# Substitutions in a nanobody designed against a DUF2283 domain-containing protein

The target was a DUF2283 domain-containing protein from a Chloroflexota bacterium.

Target sequence: MEPVKFERQFRTPSSEGYYVTQGDERIGRVDLHFASDVVYATLVVEVDVDEDDVQDIIEQVDEELVLSADVPREDFLVTVYRGKDLGFYSDDFFGEEEEEDEEDF

Starting nanobody, numbered sequentially like the target: QVQLQESGGGLVQAGGSLRLSCVASGRTASLIRMVWFRQAPGKERKFVAAIGLVTTDYAESVKGRFTISRDNAKNTVHLQMNSLKPEDTAVYYCHSRRRRRDIDYWGKGTQVTVSS

A model of the two together, with the target as the first chain:
């Protein structure tokens, strides 16, 4: 498969979340948790992929998101799911009644 | 860096059994497909068995006698070899590959000798 790209959704002091894209298509997501000496990852793949593709994605995650984080790690623990994005939900609708130029959140 | 290390070889009489192990160490989280090959003296390396995510595959000459398995907790793959024949005598190698980088990882091999 062609290399994927990572589009960061969030960053906290000890975690990061990314959408995984290929070309213009979103094909999944990966969430990372940086512990003291271990990085935990949850990868959700939303399209059909084979085992070689899963391997390539995990390699890219490690190389581009884990090694580049400048955080030492002794192990990289990855759990992989096949799944569907059912949507994004939030609480931040206060003020929707004021204007319509831009909702923001 | 990835390192592969085989163990479990030895001398066994025909009809006997051996269990080989391959331990992967280093940056191995993405090494999903693991393969056993064997090489008899003066011959080319030949495929024996492979294990991937949910599939296993075997060379015809070993089907029904050899079983490949993976330890759920770690980077260890086993090859259970039953009903051994003198023709199974070879050095057995563990192999994995990173397709993105075009890199092959090979162990040093473990000798299996099956006497008549």
């Amino acid at each position: 498969m062609e290399p994927v790209k990572f589009e960061r959704q969030f960053r906290t002091p000890s975690s990061e979340g990314y959408y995984v894209t290929q070309g213009d298509e979103r094909i999944g997501r990966v969430d990372l948790h940086f512990a003291s000496d271990v990085v935990y990852a949850t990868l959700v793949v939303e399209v059909d992929v084979d085992e070689d593709d899963v391997q390539d994605i995990i390699e890219q995650v490690d190389e581009e998101l884990v090694l580049s984080a400048d955080v030492p790690r002794e192990d990289f623990l990855v759990t992989v799911y096949r799944g569907k994005d059912l949507g994004f939900y939030s609480d931040d609708f206060f003020g929707e009644e004021e204007e319509e130029d831009e909702e923001d959140f | 860096q990835v390192q592969l290390q085989e163990s479990g070889g030895g001398l066994v009489q025909a009809g006997g059994s051996l269990r080989l192990s391959c331990v992967a160490s280093g940056r191995t989280a993405s090494l999903i497909r693991m393969v056993w090959f064997r090489q008899a003296p003066g011959k080319e390396r030949k495929f024996v068995a492979a294990i991937g995510l949910v599939t296993t595959d075997y060379a015809e000459s070993v089907k029904g006698r050899f079983t490949i398995s993976r330890d759920n907790a770690k980077n260890t793959v086993h090859l259970q070899m039953n009903s051994l024949k003198p023709e199974d005598t070879a050095v057995y190698y563990c192999h994995s590959r990173r397709r993105r980088r075009d890199i092959d990882y090979w162990g040093k091999g473990t000798q299996v000798t099956v006497s008549s």

All structures and effects described here were predicted by computation, and none was measured experimentally.

## 1. S30G/R98T/R99I

The substitutions S30G/R98T/R99I were predicted to weaken binding greatly. In the starting nanobody, Ser30 in CDR1 lay against Ile58 and Glu59 of a target helix. In CDR3, Arg98 formed a salt bridge with the target's Glu59, and Arg99 with its Asp52, Asp53 and Asp56. The variant could not be placed reliably, perhaps because it offered less positive charge to this acidic surface.

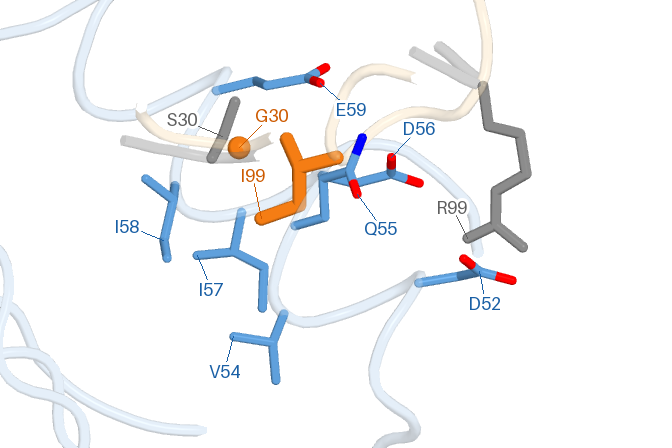
R99I and S30G overlaid on the parent pose near target Asp52, Asp56 and Glu59, with old side chains gray, new ones orange and target residues blue. Throughout, dashed lines are the polar contacts of just the one model drawn; the discussion ignores those that don't recur across predictions.

## 2. T55V/R99Y/R100D

T55V/R99Y/R100D was expected to reduce affinity sharply. Thr55 in CDR2 had only grazed the target's Glu51, whereas Arg100 had paired with its Glu59 and Glu63. No dependable complex emerged. Tyrosine could not replace the charge of Arg99, and an aspartate at position 100 would probably be repelled by those glutamates.

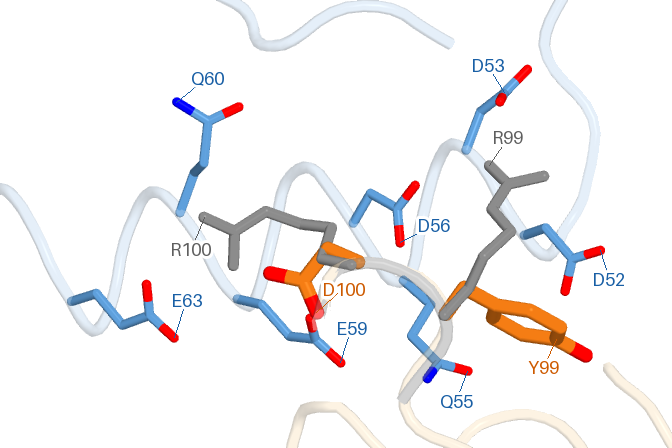
R99Y and R100D overlaid on the parent pose near target Asp52, Asp56, Glu59 and Glu63.

## 3. R97H/R98Q/R100H

The CDR3 substitutions R97H/R98Q/R100H were predicted to be harmful. Arg97 had made a backbone hydrogen bond to target Gln55, beside the salt bridges of Arg98 and Arg100. The replacements were polar but largely uncharged, and the pose was too uncertain to show which change mattered.

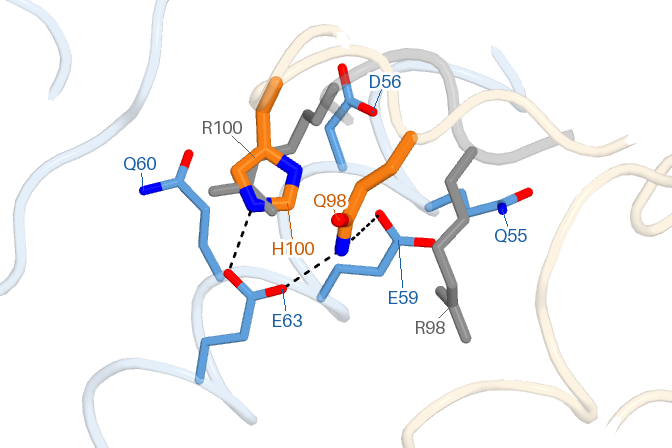
R100H and R98Q with target Asp56, Glu59, Gln60 and Glu63.

## 4. L53I/R99N/R101I

A large loss of affinity was predicted for L53I/R99N/R101I. Leu53 in CDR2 had rested on target Glu51 and made a backbone hydrogen bond to it, while Arg101 had formed a salt bridge with target Glu63. The model gave no trustworthy arrangement. Neutralizing positions 99 and 101 plausibly removed attraction at both ends of the helix's acidic stretch.

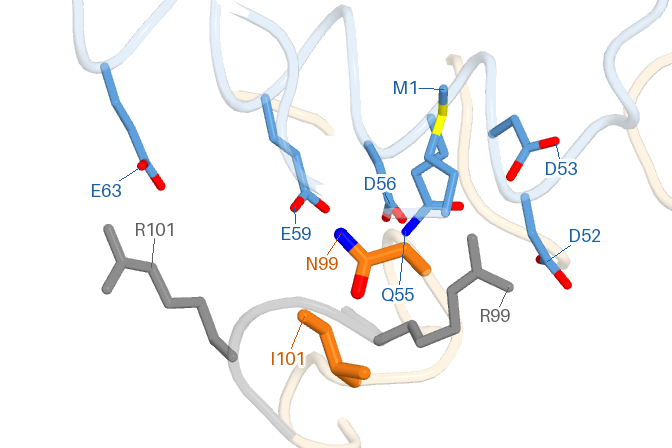
R99N and R101I overlaid on the parent pose near target Asp52, Asp56 and Glu63.

## 5. S30T/L31I/R33K

S30T/L31I/R33K, although chemically conservative, was predicted to be very harmful. Leu31 and Arg33 of the nanobody had made only marginal contact with target Gln55, and the variant's position was unresolved. Branched side chains at 30 and 31 may have altered the shape of CDR1, but the contacts did not explain so large an effect.

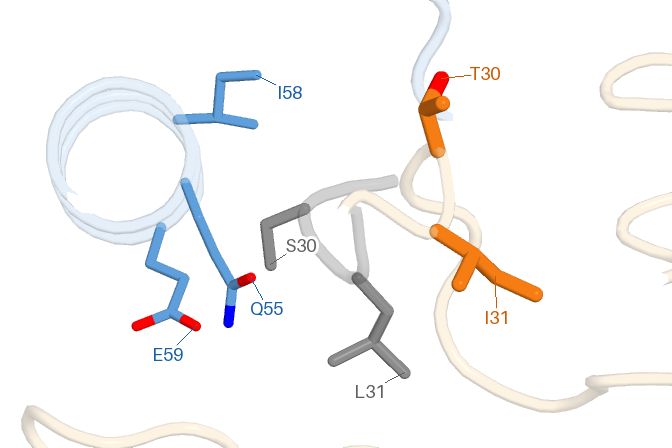
S30T and L31I overlaid on the parent pose near target Gln55, Ile58 and Glu59.

## 6. R27H/S30T/R101S

Binding was predicted to weaken with R27H/S30T/R101S. Arg27 in CDR1 had occupied a mixed environment, pairing with target Asp62 and lying on Leu67, but also approaching the like-charged Arg73. Histidine might have eased that repulsion, while serine at 101 could not keep the salt bridge to target Glu63. Without a reliable pose, these effects remained conjectural.

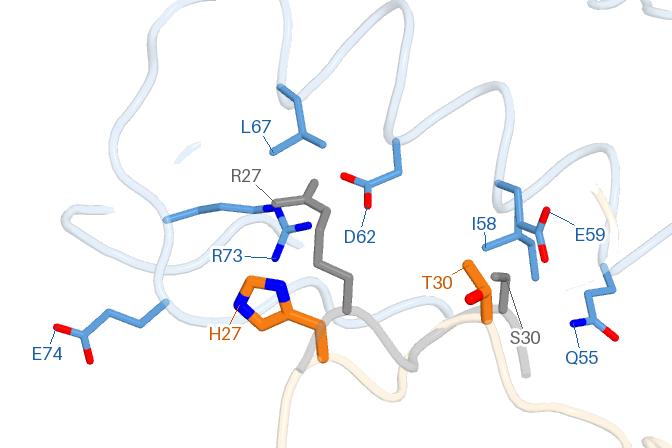
S30T and R27H with target Glu59, Asp62, Leu67 and Arg73.

## 7. L31H/R33G/R100I

L31H/R33G/R100I was expected to reduce affinity substantially, and no convincing complex was obtained. Isoleucine gave up the salt bridges of Arg100 to target Glu59 and Glu63. The nanobody's residues 31 and 33 had scarcely met the target, so any harm from changing them may have arisen through loop conformation.

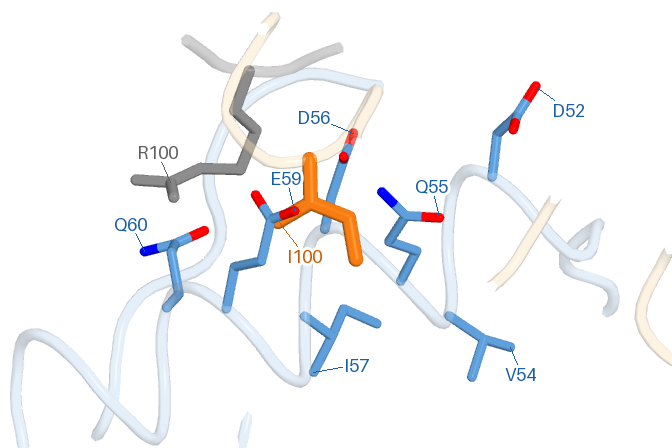
R100I overlaid on the parent pose near target Asp56, Glu59 and Gln60.

## 8. I32F/R99K/R101T

For I32F/R99K/R101T, the prediction was weaker binding. Ile32 in CDR1 had fitted against target Val54 and Gln55, where phenylalanine may have been too bulky. Lysine preserved the charge at 99 but lacked arginine's broad hydrogen-bonding group, and threonine removed the charge at 101. The variant's placement was uncertain, and the start remained the parent sequence.

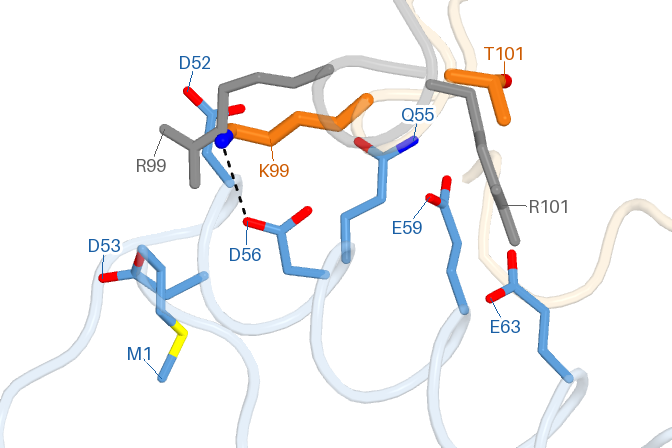
R99K and R101T with target Asp52, Asp53, Asp56 and Glu63.

## 9. R27P/R98H/R100L

R27P/R98H/R100L was predicted to strengthen binding, and this design became the parent sequence. Pro27 gave up the contacts with target Asp62 and Leu67 but no longer brought a positive charge near Arg73. His98 stayed against target Glu59 without a salt bridge, while Leu100 packed against Glu59 and Gln60 and made a backbone hydrogen bond to Glu59.

Elsewhere in the nanobody, Ser30 gained a backbone hydrogen bond to target Gln55 as Ile32 lost its own. Arg99 lost its pairing with target Asp53 but gained contact with Gln55 and a backbone hydrogen bond to Glu59. Several arginines were thus dispensable together, possibly because a closer fit to the helix outweighed their salt bridges.

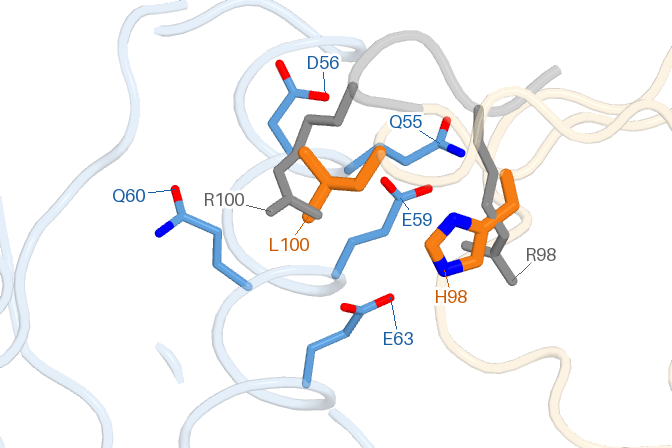
R100L and R98H with target Asp56, Glu59, Gln60 and Glu63.

## 10. S30E/R99L/R101D

On the new parent sequence, S30E/R99L/R101D was predicted to be strongly harmful. Leucine could not reproduce the pairing of Arg99 with target Asp52 and Asp56. No reliable pose was found, but in the parent's geometry Glu30 would face the target's Glu59 and Asp101 its Glu63, suggesting repulsion.

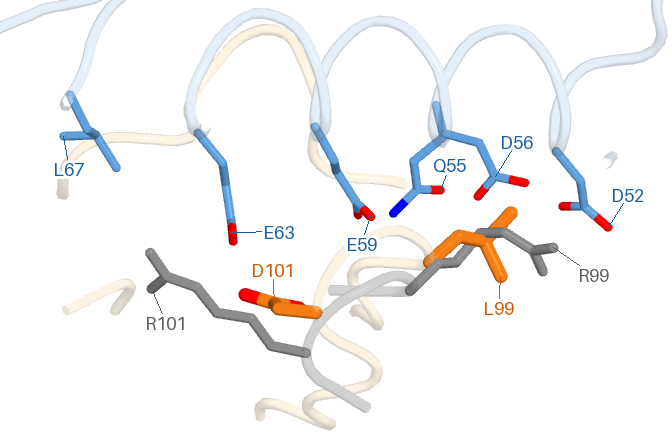
R99L and R101D overlaid on the parent pose near target Asp52, Asp56 and Glu63.

## 11. S30G/R97G/L100D

Affinity was expected to fall steeply with S30G/R97G/L100D, which yielded no well-defined complex. Ser30 and Arg97 had both made backbone hydrogen bonds to target Gln55, and glycines may have loosened the loops presenting them. Asp100 also put a carboxylate where leucine had lain against target Glu59.

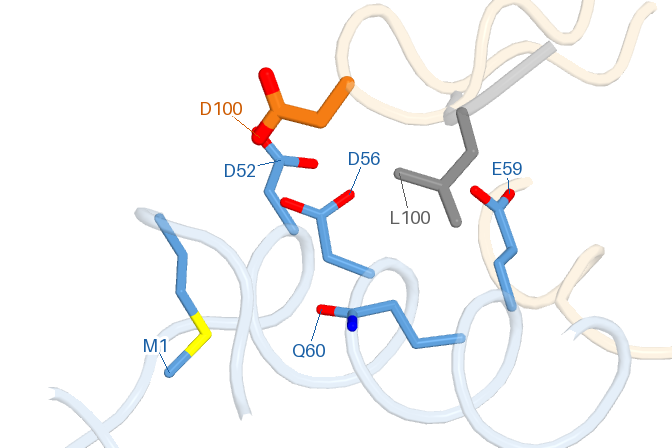
L100D overlaid on the parent pose near target Asp56, Glu59 and Gln60.

## 12. G52R/R99L/R101E

G52R/R99L/R101E was predicted to weaken binding markedly. Gly52 in CDR2 had sat at the fringe of target Glu51, a potential partner for arginine, but the variant could not be positioned with confidence. Any new attraction apparently failed to offset the loss of Arg99 and the charge reversal opposite target Glu63.

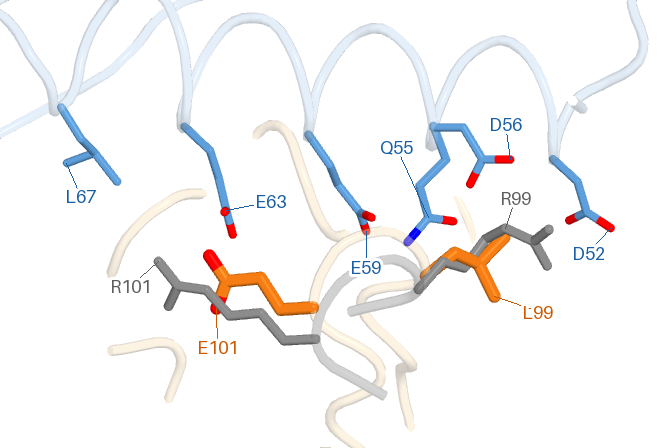
R99L and R101E overlaid on the parent pose near target Asp52, Asp56 and Glu63.

## 13. S30H/L53M/R97N

S30H/L53M/R97N was expected to enhance affinity and was carried forward as the parent sequence. His30 kept the backbone hydrogen bond to target Gln55 and the contact with Glu59, though not with Ile58. Met53 retained leucine's contacts with target Glu51 and Val54 and also reached Val80 on a strand, as suits a long, flexible, nonpolar side chain. Asn97 kept the backbone bond to target Gln55 and added a side-chain hydrogen bond.

In addition, His98 gained a hydrogen bond to target Glu59 and Arg99 settled against Asp56, while Ile32 lost contact with Val54. The benefit could not be assigned to any single substitution.

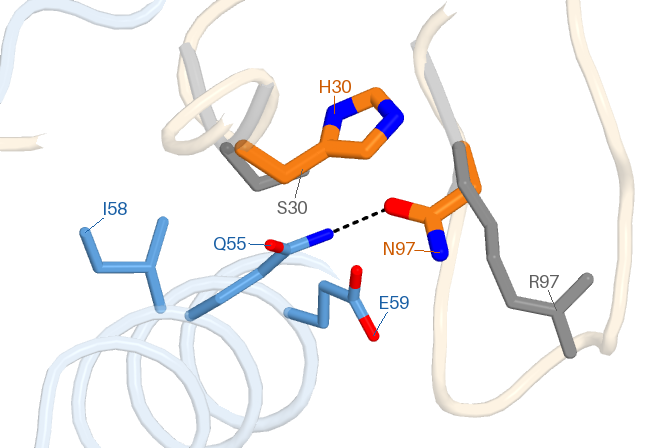
S30H and R97N with target Gln55, Ile58 and Glu59.

## 14. H30Y/M53K/H98R

H30Y/M53K/H98R was predicted to reduce affinity considerably. Tyr30 made the same contacts as histidine. Lys53 stayed on target Glu51 but lost Val54 and Val80, a nonpolar patch poorly suited to a charged group. Arg98 formed a salt bridge with target Glu63 in place of histidine's hydrogen bonds to Glu59 and Glu63 and its packing against Glu59. New contacts from Ile32 to target Glu51 and Val54 evidently did not compensate.

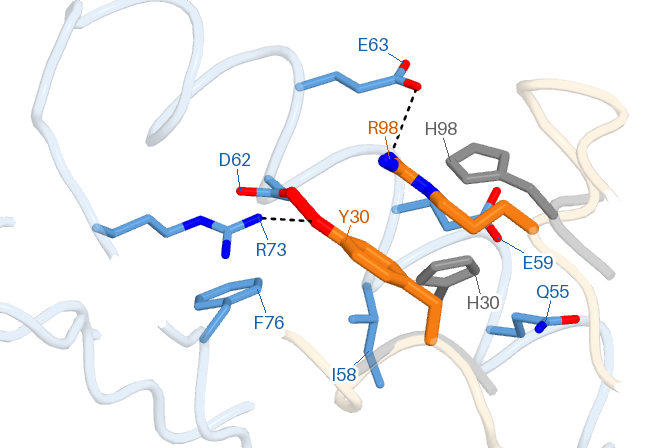
H30Y and H98R with target Gln55, Glu59 and Glu63.

## 15. H30F/H98R/L100R

Much weaker binding was predicted for H30F/H98R/L100R. Phe30 added contact with target Ile58, and both restored arginines paired with target Glu63, with Arg100 keeping leucine's contacts. However, the hydrogen bonds of His98 disappeared, as did the side-chain bond from Asn97 to target Gln55. With Arg101 also near that glutamate in the parent, the added charges may have crowded one another.

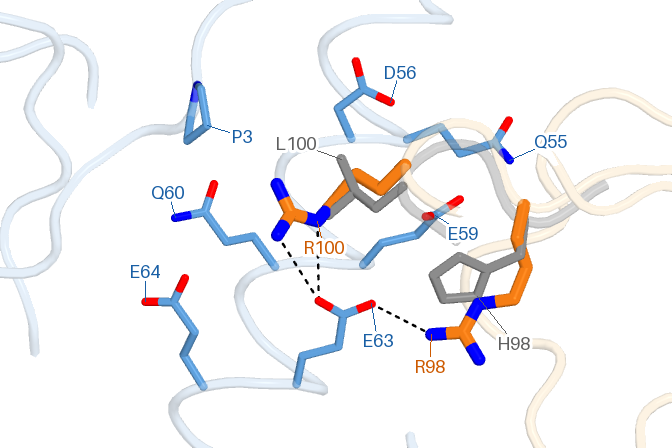
L100R and H98R with target Gln55, Glu59, Gln60 and Glu63.

## 16. H30F/M53L/L100R

H30F/M53L/L100R was predicted to be highly harmful. Phe30 reached target Asp62, but Leu53 fell short of Val80, and Arg100 gained a salt bridge to Glu63 while losing contact with Asp56. Ile32 regained contact with target Val54. These modest shifts did not fully explain the size of the effect, though extra positive charge again accompanied a poorer prediction.

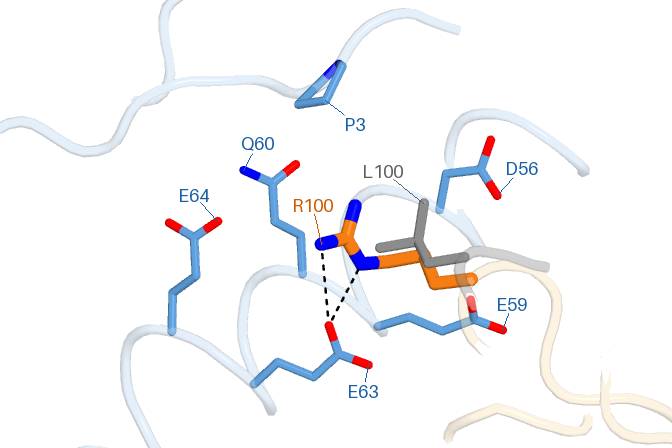
L100R with target Asp56, Glu59, Gln60 and Glu63.

## The preferred design and the target's requirements

Design 13, carrying R27P/S30H/L53M/R97N/R98H/R100L, was the best overall. It was expected to have much higher affinity than the start, although its modelled interface was only moderately certain.

Final sequence: QVQLQESGGGLVQAGGSLRLSCVASGPTAHLIRMVWFRQAPGKERKFVAAIGMVTTDYAESVKGRFTISRDNAKNTVHLQMNSLKPEDTAVYYCHSNHRLRDIDYWGKGTQVTVSS

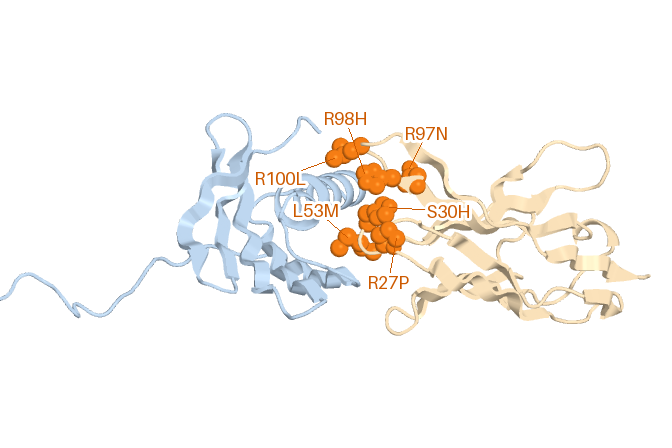
The final complex, with the target pale blue, the nanobody pale orange and side chains that differ from the start as orange spheres.

The predictions favored a nanobody that followed the target's acidic helix from Glu51 to Glu63 with selectively placed positive charge. Arg99 faced target Asp52 and Asp56, and Arg101 faced Glu63. Every design that replaced either fared worse, although always alongside other substitutions.

Around them, the models preferred largely neutral side chains: histidine at 30 against target Glu59, asparagine at 97 to hydrogen-bond with Gln55, histidine at 98 to bond with Glu59 and Glu63, and leucine at 100 across Asp56, Glu59 and Gln60. Methionine at 53 supplied nonpolar reach to target Val54 and Val80, and proline at 27 avoided a like charge near Arg73. The unchanged Ala29 and Ile32 rested on target Phe76 and Gln55, while the nanobody's Val54 and Thr55 hydrogen-bonded to target Glu51.

The predictions disfavored designs with acidic residues at 30, 100 or 101, glycine at 30 or 97, larger aromatics at 30 or 32, lysine at 53, or arginine restored at 98 or 100. Because every design combined substitutions, these preferences are best read as applying in combination.